Editing a nanobody against a Bacteroides RelE/ParE family toxin

The site on this type II toxin-antitoxin system toxin posed a problem of both backbone and side-chain chemistry. A binder had to supply hydrogen-bond partners for the edge of a strand while accommodating a mix of hydrophobic, polar and charged groups around it. All structures and outcomes here were computed, not measured.

Target sequence: MVKNISYTAEFTAEFKRLKKKYRSLEDDFLQLLKSLSENPIQGNSLPLQMRKVRMGIKSKGKGTRGGARVIIRYSIVDDILRFIYIYDKSEMGNVSTDFLSAILKEVDN

Starting nanobody (VHH) sequence: DVQLQASGGGSVQAGGSLRLSCVASQNIPSFKSIGWYRQVPGSQRERVALIKKSVIEYAGSVEGRFTISRDNAKNSIYLQMNNLKPEDSAVYYCRARKKSAYWGQGTQVTVSS

Co-folded model of the target and the binder:
Amino acid sequence: MVKNISYTAEFTAEFKRLKKKYRSLEDDFLQLLKSLSENPIQGNSLPLQMRKVRMGIKSKGKGTRGGARVIIRYSIVDDILRFIYIYDKSEMGNVSTDFLSAILKEVDN
Amino acid sequence: DVQLQASGGGSVQAGGSLRLSCVASQNIPSFKSIGWYRQVPGSQRERVALIKKSVIEYAGSVEGRFTISRDNAKNSIYLQMNNLKPEDSAVYYCRARKKSAYWGQGTQVTVSS
């Protein structure tokens, strides 16, 4: 189990927006969160020690391929799982490294 | 120069819920951080949930069960604690940080089996 879990402002804002769109989103995320808390090294590697993890959205009727993408960063040294961003795969195919880098400049610690 | 008043502690059975409140003498956005710590006798205080400007952080042991929130109009933060376990029993402290750290008085949470 990870020692600490952190959420960026950008993650929080997008999560709120998607929660209004998909009523299952909070339960879907809690399931992913439990999995990541036990094993934070999942999904596809991205630059800057980030990872992209797939998440199904039950009320969208999509499994993990067609649901959401969750961008995380895990620090082994500090044992902190950071949620950087979340996006709906139907609204956005990918996110740019420049966008994610800007978010990381706001992370304190 | 900062005063913090914590309340909402009590006794509940495992699986129960409690909501802690902390009222600050200054606006919540004026702090570098504000949140909740807890302490079991003989141990150091541990961070439970923290707001750092807009970033929210939780201890892994409470994630999914506890939710920190704020009401800037009331100069308050809250900790909603659901699915409480006996290991959550502790004195809970509100802490705010500007240049220095400021602590509220503790509020006891007791969770029985």

Numbering runs sequentially along each chain and follows no antibody scheme. Initially, binder I56 and Y58 in CDR2 and G60 in the framework formed backbone hydrogen bonds with target Y7, I5 and K3, respectively, much like paired strands. Binder Y58 also packed against target Y7, and binder E57 against target S6. Binder E63 lay against target I5, Y7 and L33 and hydrogen-bonded to Y7. The starting design served as the first lead.

Round 1. The variant with Y to F at position 58 was predicted to bind about as well as the current lead, which was retained. The edit removed a hydroxyl but kept the ring that had rested on target Y7. The variant could not be placed reliably, so whether that contact survived was uncertain.

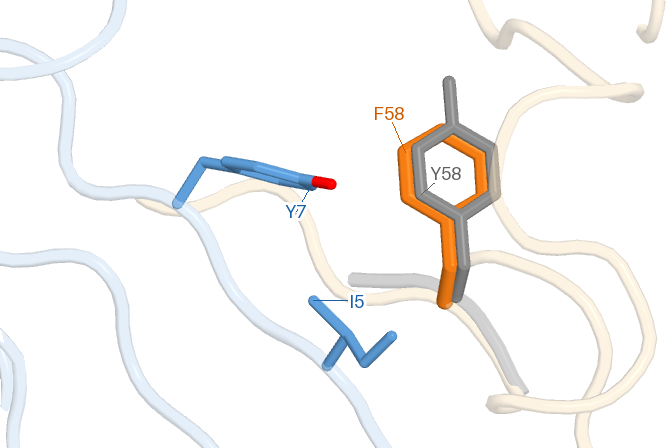
Y to F at binder position 58 beside target I5 and Y7, with the old side chain gray, the new one orange and target residues blue, as in all close-ups. In every panel, a dashed line is a polar contact in that particular model; the text goes by what most predictions agree on, which may be fewer bonds.

Round 2. With I to T at position 56, the binder gained predicted affinity and became the current lead. Both residues made the same backbone hydrogen bond to target Y7, so the contacts did not explain the gain. Threonine retains the strand-favoring branched shape of isoleucine, and its smaller, more polar side chain may have suited this spot better.

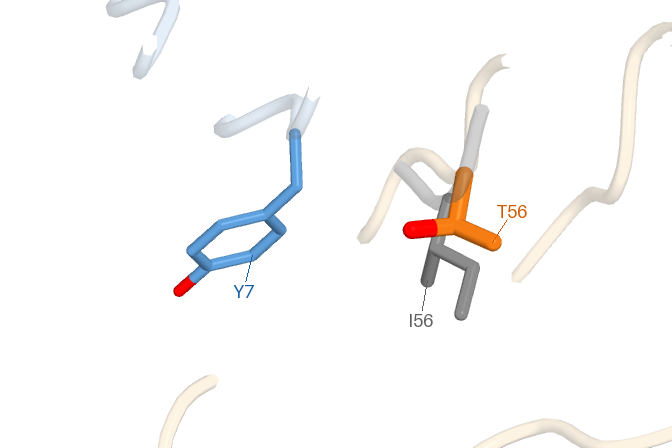
I to T at binder position 56, with target Y7.

Round 3. With Y to H at position 58 and A to E at position 59, the binder was expected to bind far less tightly, and both edits were dropped. Binder Y58 had engaged target I5 and Y7, while A59 had only grazed target K3 and N4. No dependable pose emerged. Either the smaller, more polar ring or the added charge could have been responsible.

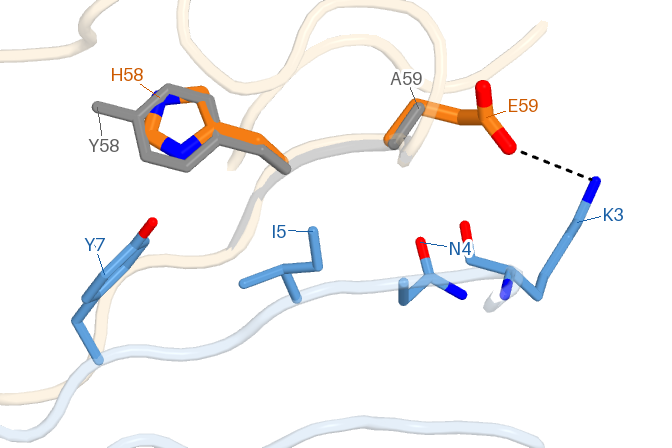
Y to H at binder position 58 and A to E at position 59, with target K3, N4, I5 and Y7.

Round 4. Introducing E to G at position 57 greatly lowered predicted affinity, and the lead stood. Binder E57 had packed against target S6, whereas the variant had no well-defined placement. Glycine removed that side chain and may also have loosened the backbone between two hydrogen-bonding residues.

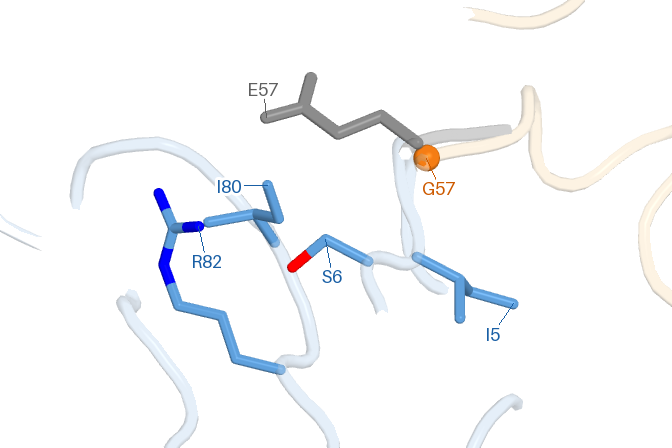
E to G at binder position 57, laid onto the earlier design's pose, with target I5, S6, I80 and R82.

Round 5. The variant with T to F at position 56 was likely to bind far more weakly than the current lead and was discarded. The backbone bond from binder T56 to target Y7 could not be confirmed for F56, whose pose was uncertain. A bulky ring plausibly fitted poorly where a compact residue had served.

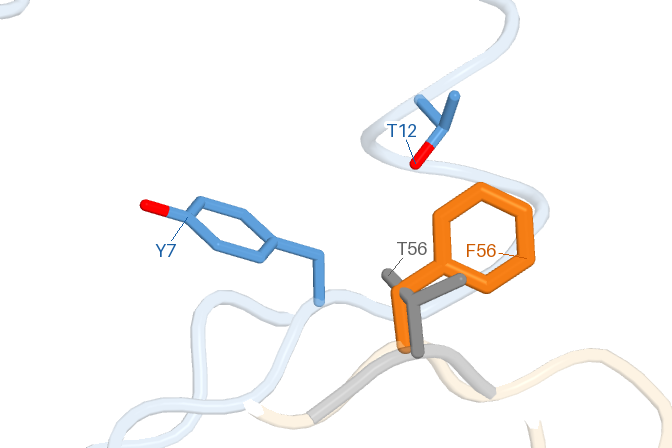
T to F at binder position 56, with target Y7 and T12.

Round 6. The binder bearing V to I at position 55 and E to W at position 57 fell far short of the current lead in predicted binding, and neither edit was kept. Binder V55 had lightly brushed target S6, Y7 and V107, and E57 had rested on S6. Both CDR2 edits added bulk, but crowding remained a guess, since no trustworthy pose was found and neither was tested alone.

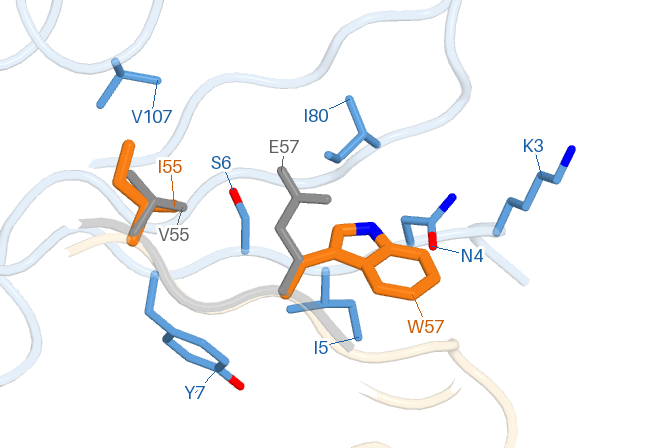
V to I at binder position 55 and E to W at position 57, laid onto the earlier design's pose, with target K3, N4, I5, S6, Y7, I80 and V107.

Round 7. The variant with Y to W at position 58 was predicted to bind much worse and was set aside. Its placement was unreliable, so neither the backbone bond to target I5 nor the packing on target Y7 could be established. The fused rings of tryptophan may have been too large for a space that accepted tyrosine.

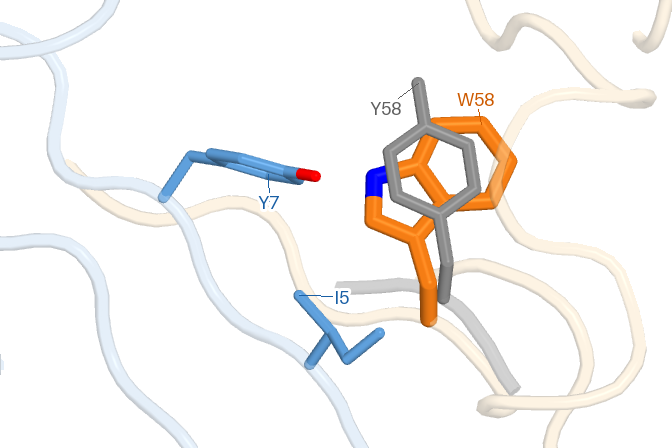
Y to W at binder position 58, with target I5 and Y7.

Round 8. With P to F at position 29 and T to I at position 56, the binder lost predicted affinity, leaving the lead unchanged. Position 29, in CDR1, had no persistent target contact in either form, and position 56 kept its backbone bond to target Y7. The loss agreed with the preference for threonine in round 2, although F29 could have contributed.

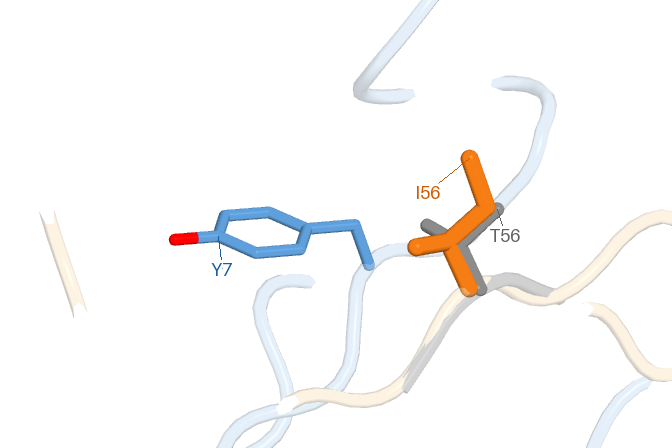
T to I at binder position 56, with target Y7.

Round 9. With Y to F at position 58 and R to E at position 97, the binder was expected to bind more tightly, and both edits entered the lead. Binder F58 preserved the backbone bond to target I5 and the packing on target Y7. Position 97, in CDR3, made no lasting contact before or after. Elsewhere, binder V55 now packed against target Y7 and V107, and binder E57 formed a salt bridge with target R82. F58 alone had been neutral in round 1, hinting at an indirect effect of the charge reversal, but that earlier background lacked T56 and neither edit could be credited.

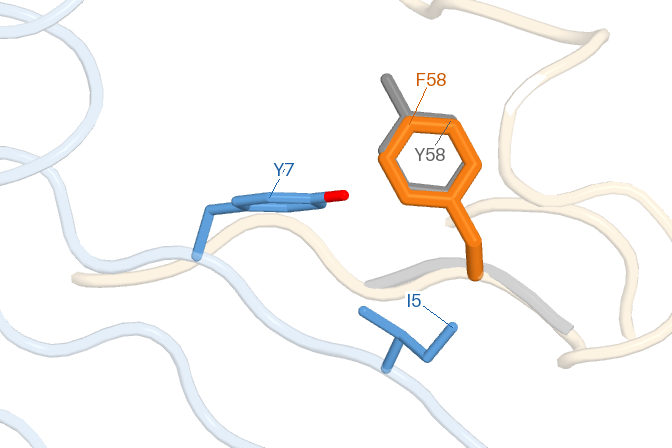
Y to F at binder position 58, with target I5 and Y7.

Round 10. Introducing F to T at position 58 sharply lowered predicted affinity, and F58 stayed. The variant yielded no reliable pose. Although threonine suits strands, it was probably too short and polar to replace the ring lying against target Y7.

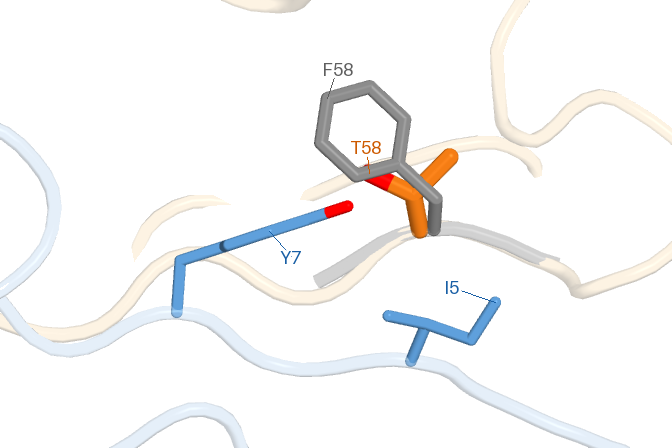
F to T at binder position 58, with target I5 and Y7.

Round 11. The variant with S to Y at position 54 was likely on a par with the current lead in affinity and was not adopted. This CDR2 position kept its backbone bond to target A9 and its packing on target E106, but lost a hydrogen bond to the E106 backbone. The larger ring may have compensated, or that bond may have mattered little.

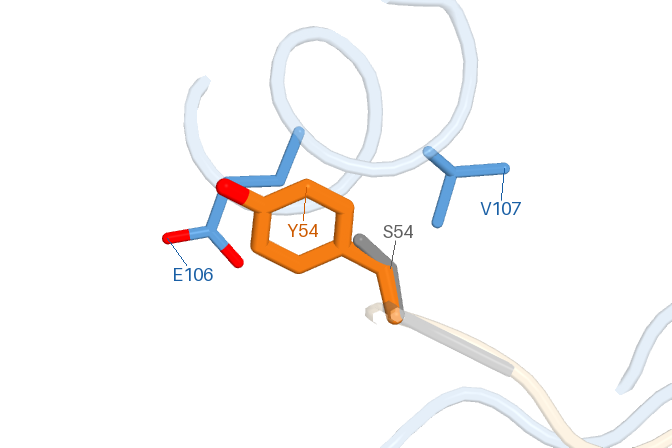
S to Y at binder position 54, with target E106 and V107.

Round 12. The binder bearing F to L at position 58 underperformed the current lead in predicted binding and was not kept. Binder L58 still bonded to the backbone of target I5 and packed against target Y7. With the same partners retained, the loss may have reflected a poorer fit of branched leucine than of a flat ring.

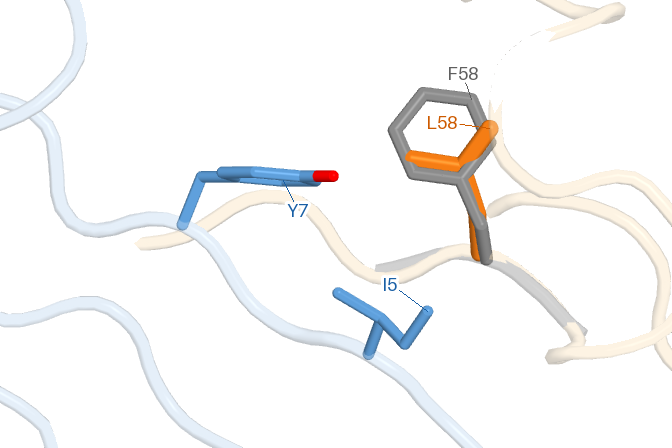
F to L at binder position 58, with target I5 and Y7.

Round 13. The variant with A to P at position 59 was predicted to bind far better and became the current lead. Like alanine, proline only skimmed target K3 and N4. The packing of binder V55 on target Y7 and the salt bridge from binder E57 to target R82 both disappeared, so the contacts did not account for the gain. Proline may instead have held the backbone between binder F58 and G60 in a shape suited to pairing.

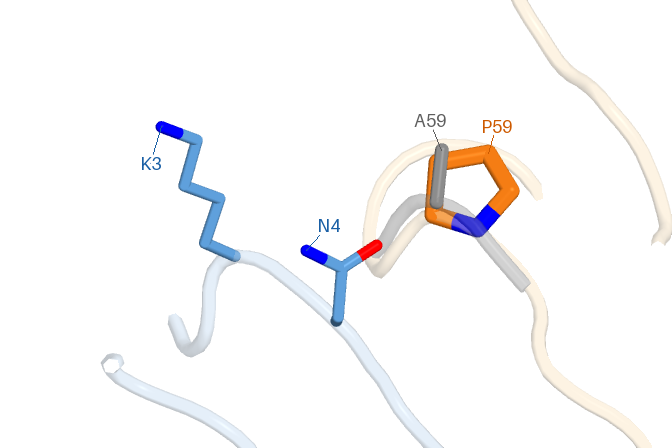
A to P at binder position 59, with target K3 and N4.

Round 14. With P to A at position 29 and E to Y at position 57, the binder gained predicted affinity, and both edits were carried forward. Position 29 still had no stable target contact. Binder Y57 kept the packing on target S6 and also reached hydrophobic target I80, while a hydrogen bond from binder R47 to target N4 was lost. The broader packing was a plausible cause, though the edits were not separated.

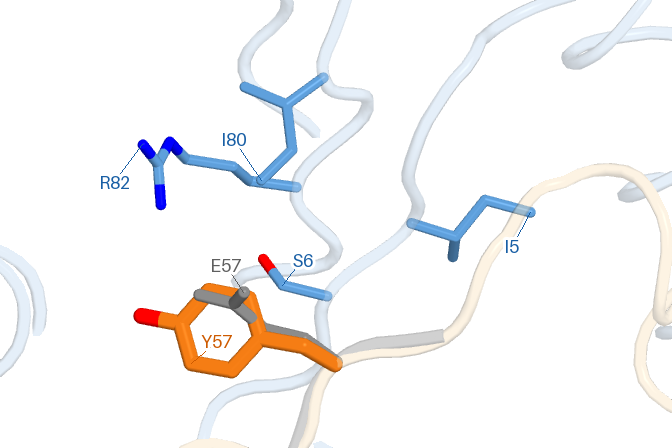
E to Y at binder position 57, with target I5, S6, I80 and R82.

Round 15. With F to M at position 58, the binder was expected to bind much less tightly, and the lead was retained. No secure pose showed whether the contacts with target I5 and Y7 persisted. Methionine is hydrophobic but flexible, again suggesting that shape mattered here.

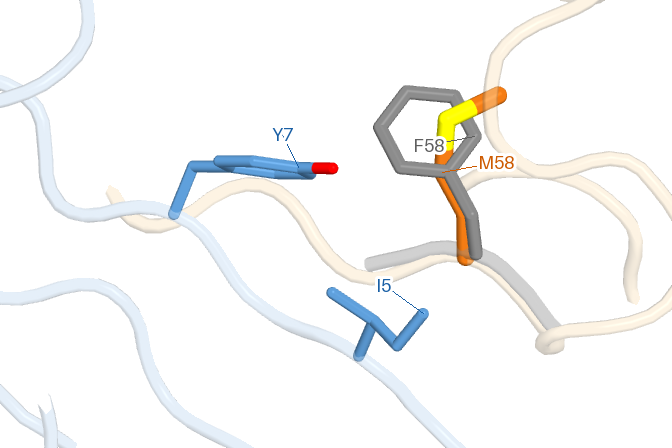
F to M at binder position 58, with target I5 and Y7.

Round 16. Introducing Y to N at position 57 lowered predicted affinity, and Y57 remained. Binder N57 made only glancing contact with target I5 and S6, whereas tyrosine had packed against S6 and I80. The short amide apparently could not cover that surface, supporting a role for Y57 in round 14.

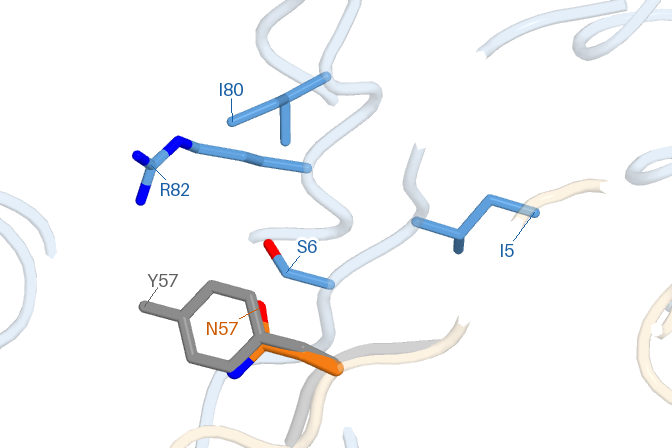
Y to N at binder position 57, with target I5, S6, I80 and R82.

The best design was that of round 14, which had a confidently modelled interface and was predicted to bind far better than the start. It carried A29, T56, Y57, F58, P59 and E97.

Final sequence: DVQLQASGGGSVQAGGSLRLSCVASQNIASFKSIGWYRQVPGSQRERVALIKKSVTYFPGSVEGRFTISRDNAKNSIYLQMNNLKPEDSAVYYCRAEKKSAYWGQGTQVTVSS

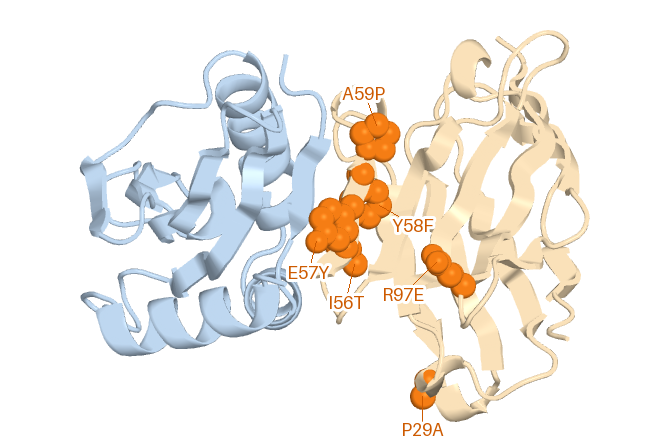
The whole final complex, with the target pale blue, the binder pale orange and side chains that differ from the start shown as orange spheres.

The predictions favored a binder that paired its backbone at positions 56, 58 and 60 with target Y7, I5 and K3, with binder K53 also resting against target N109. They favored small, polar threonine at 56, tyrosine at 57 to cover target S6 and I80, a six-membered aromatic ring at 58 against target Y7, and proline at 59. The salt bridge to target R82 was dispensable, and the separate value of binder A29 and E97 remained unresolved. The predictions argued against larger hydrophobic residues at 56, glycine or asparagine at 57, and tryptophan, threonine, leucine or methionine at 58. The binder combinations H58 with E59 and I55 with W57 were also disfavored, though only as pairs.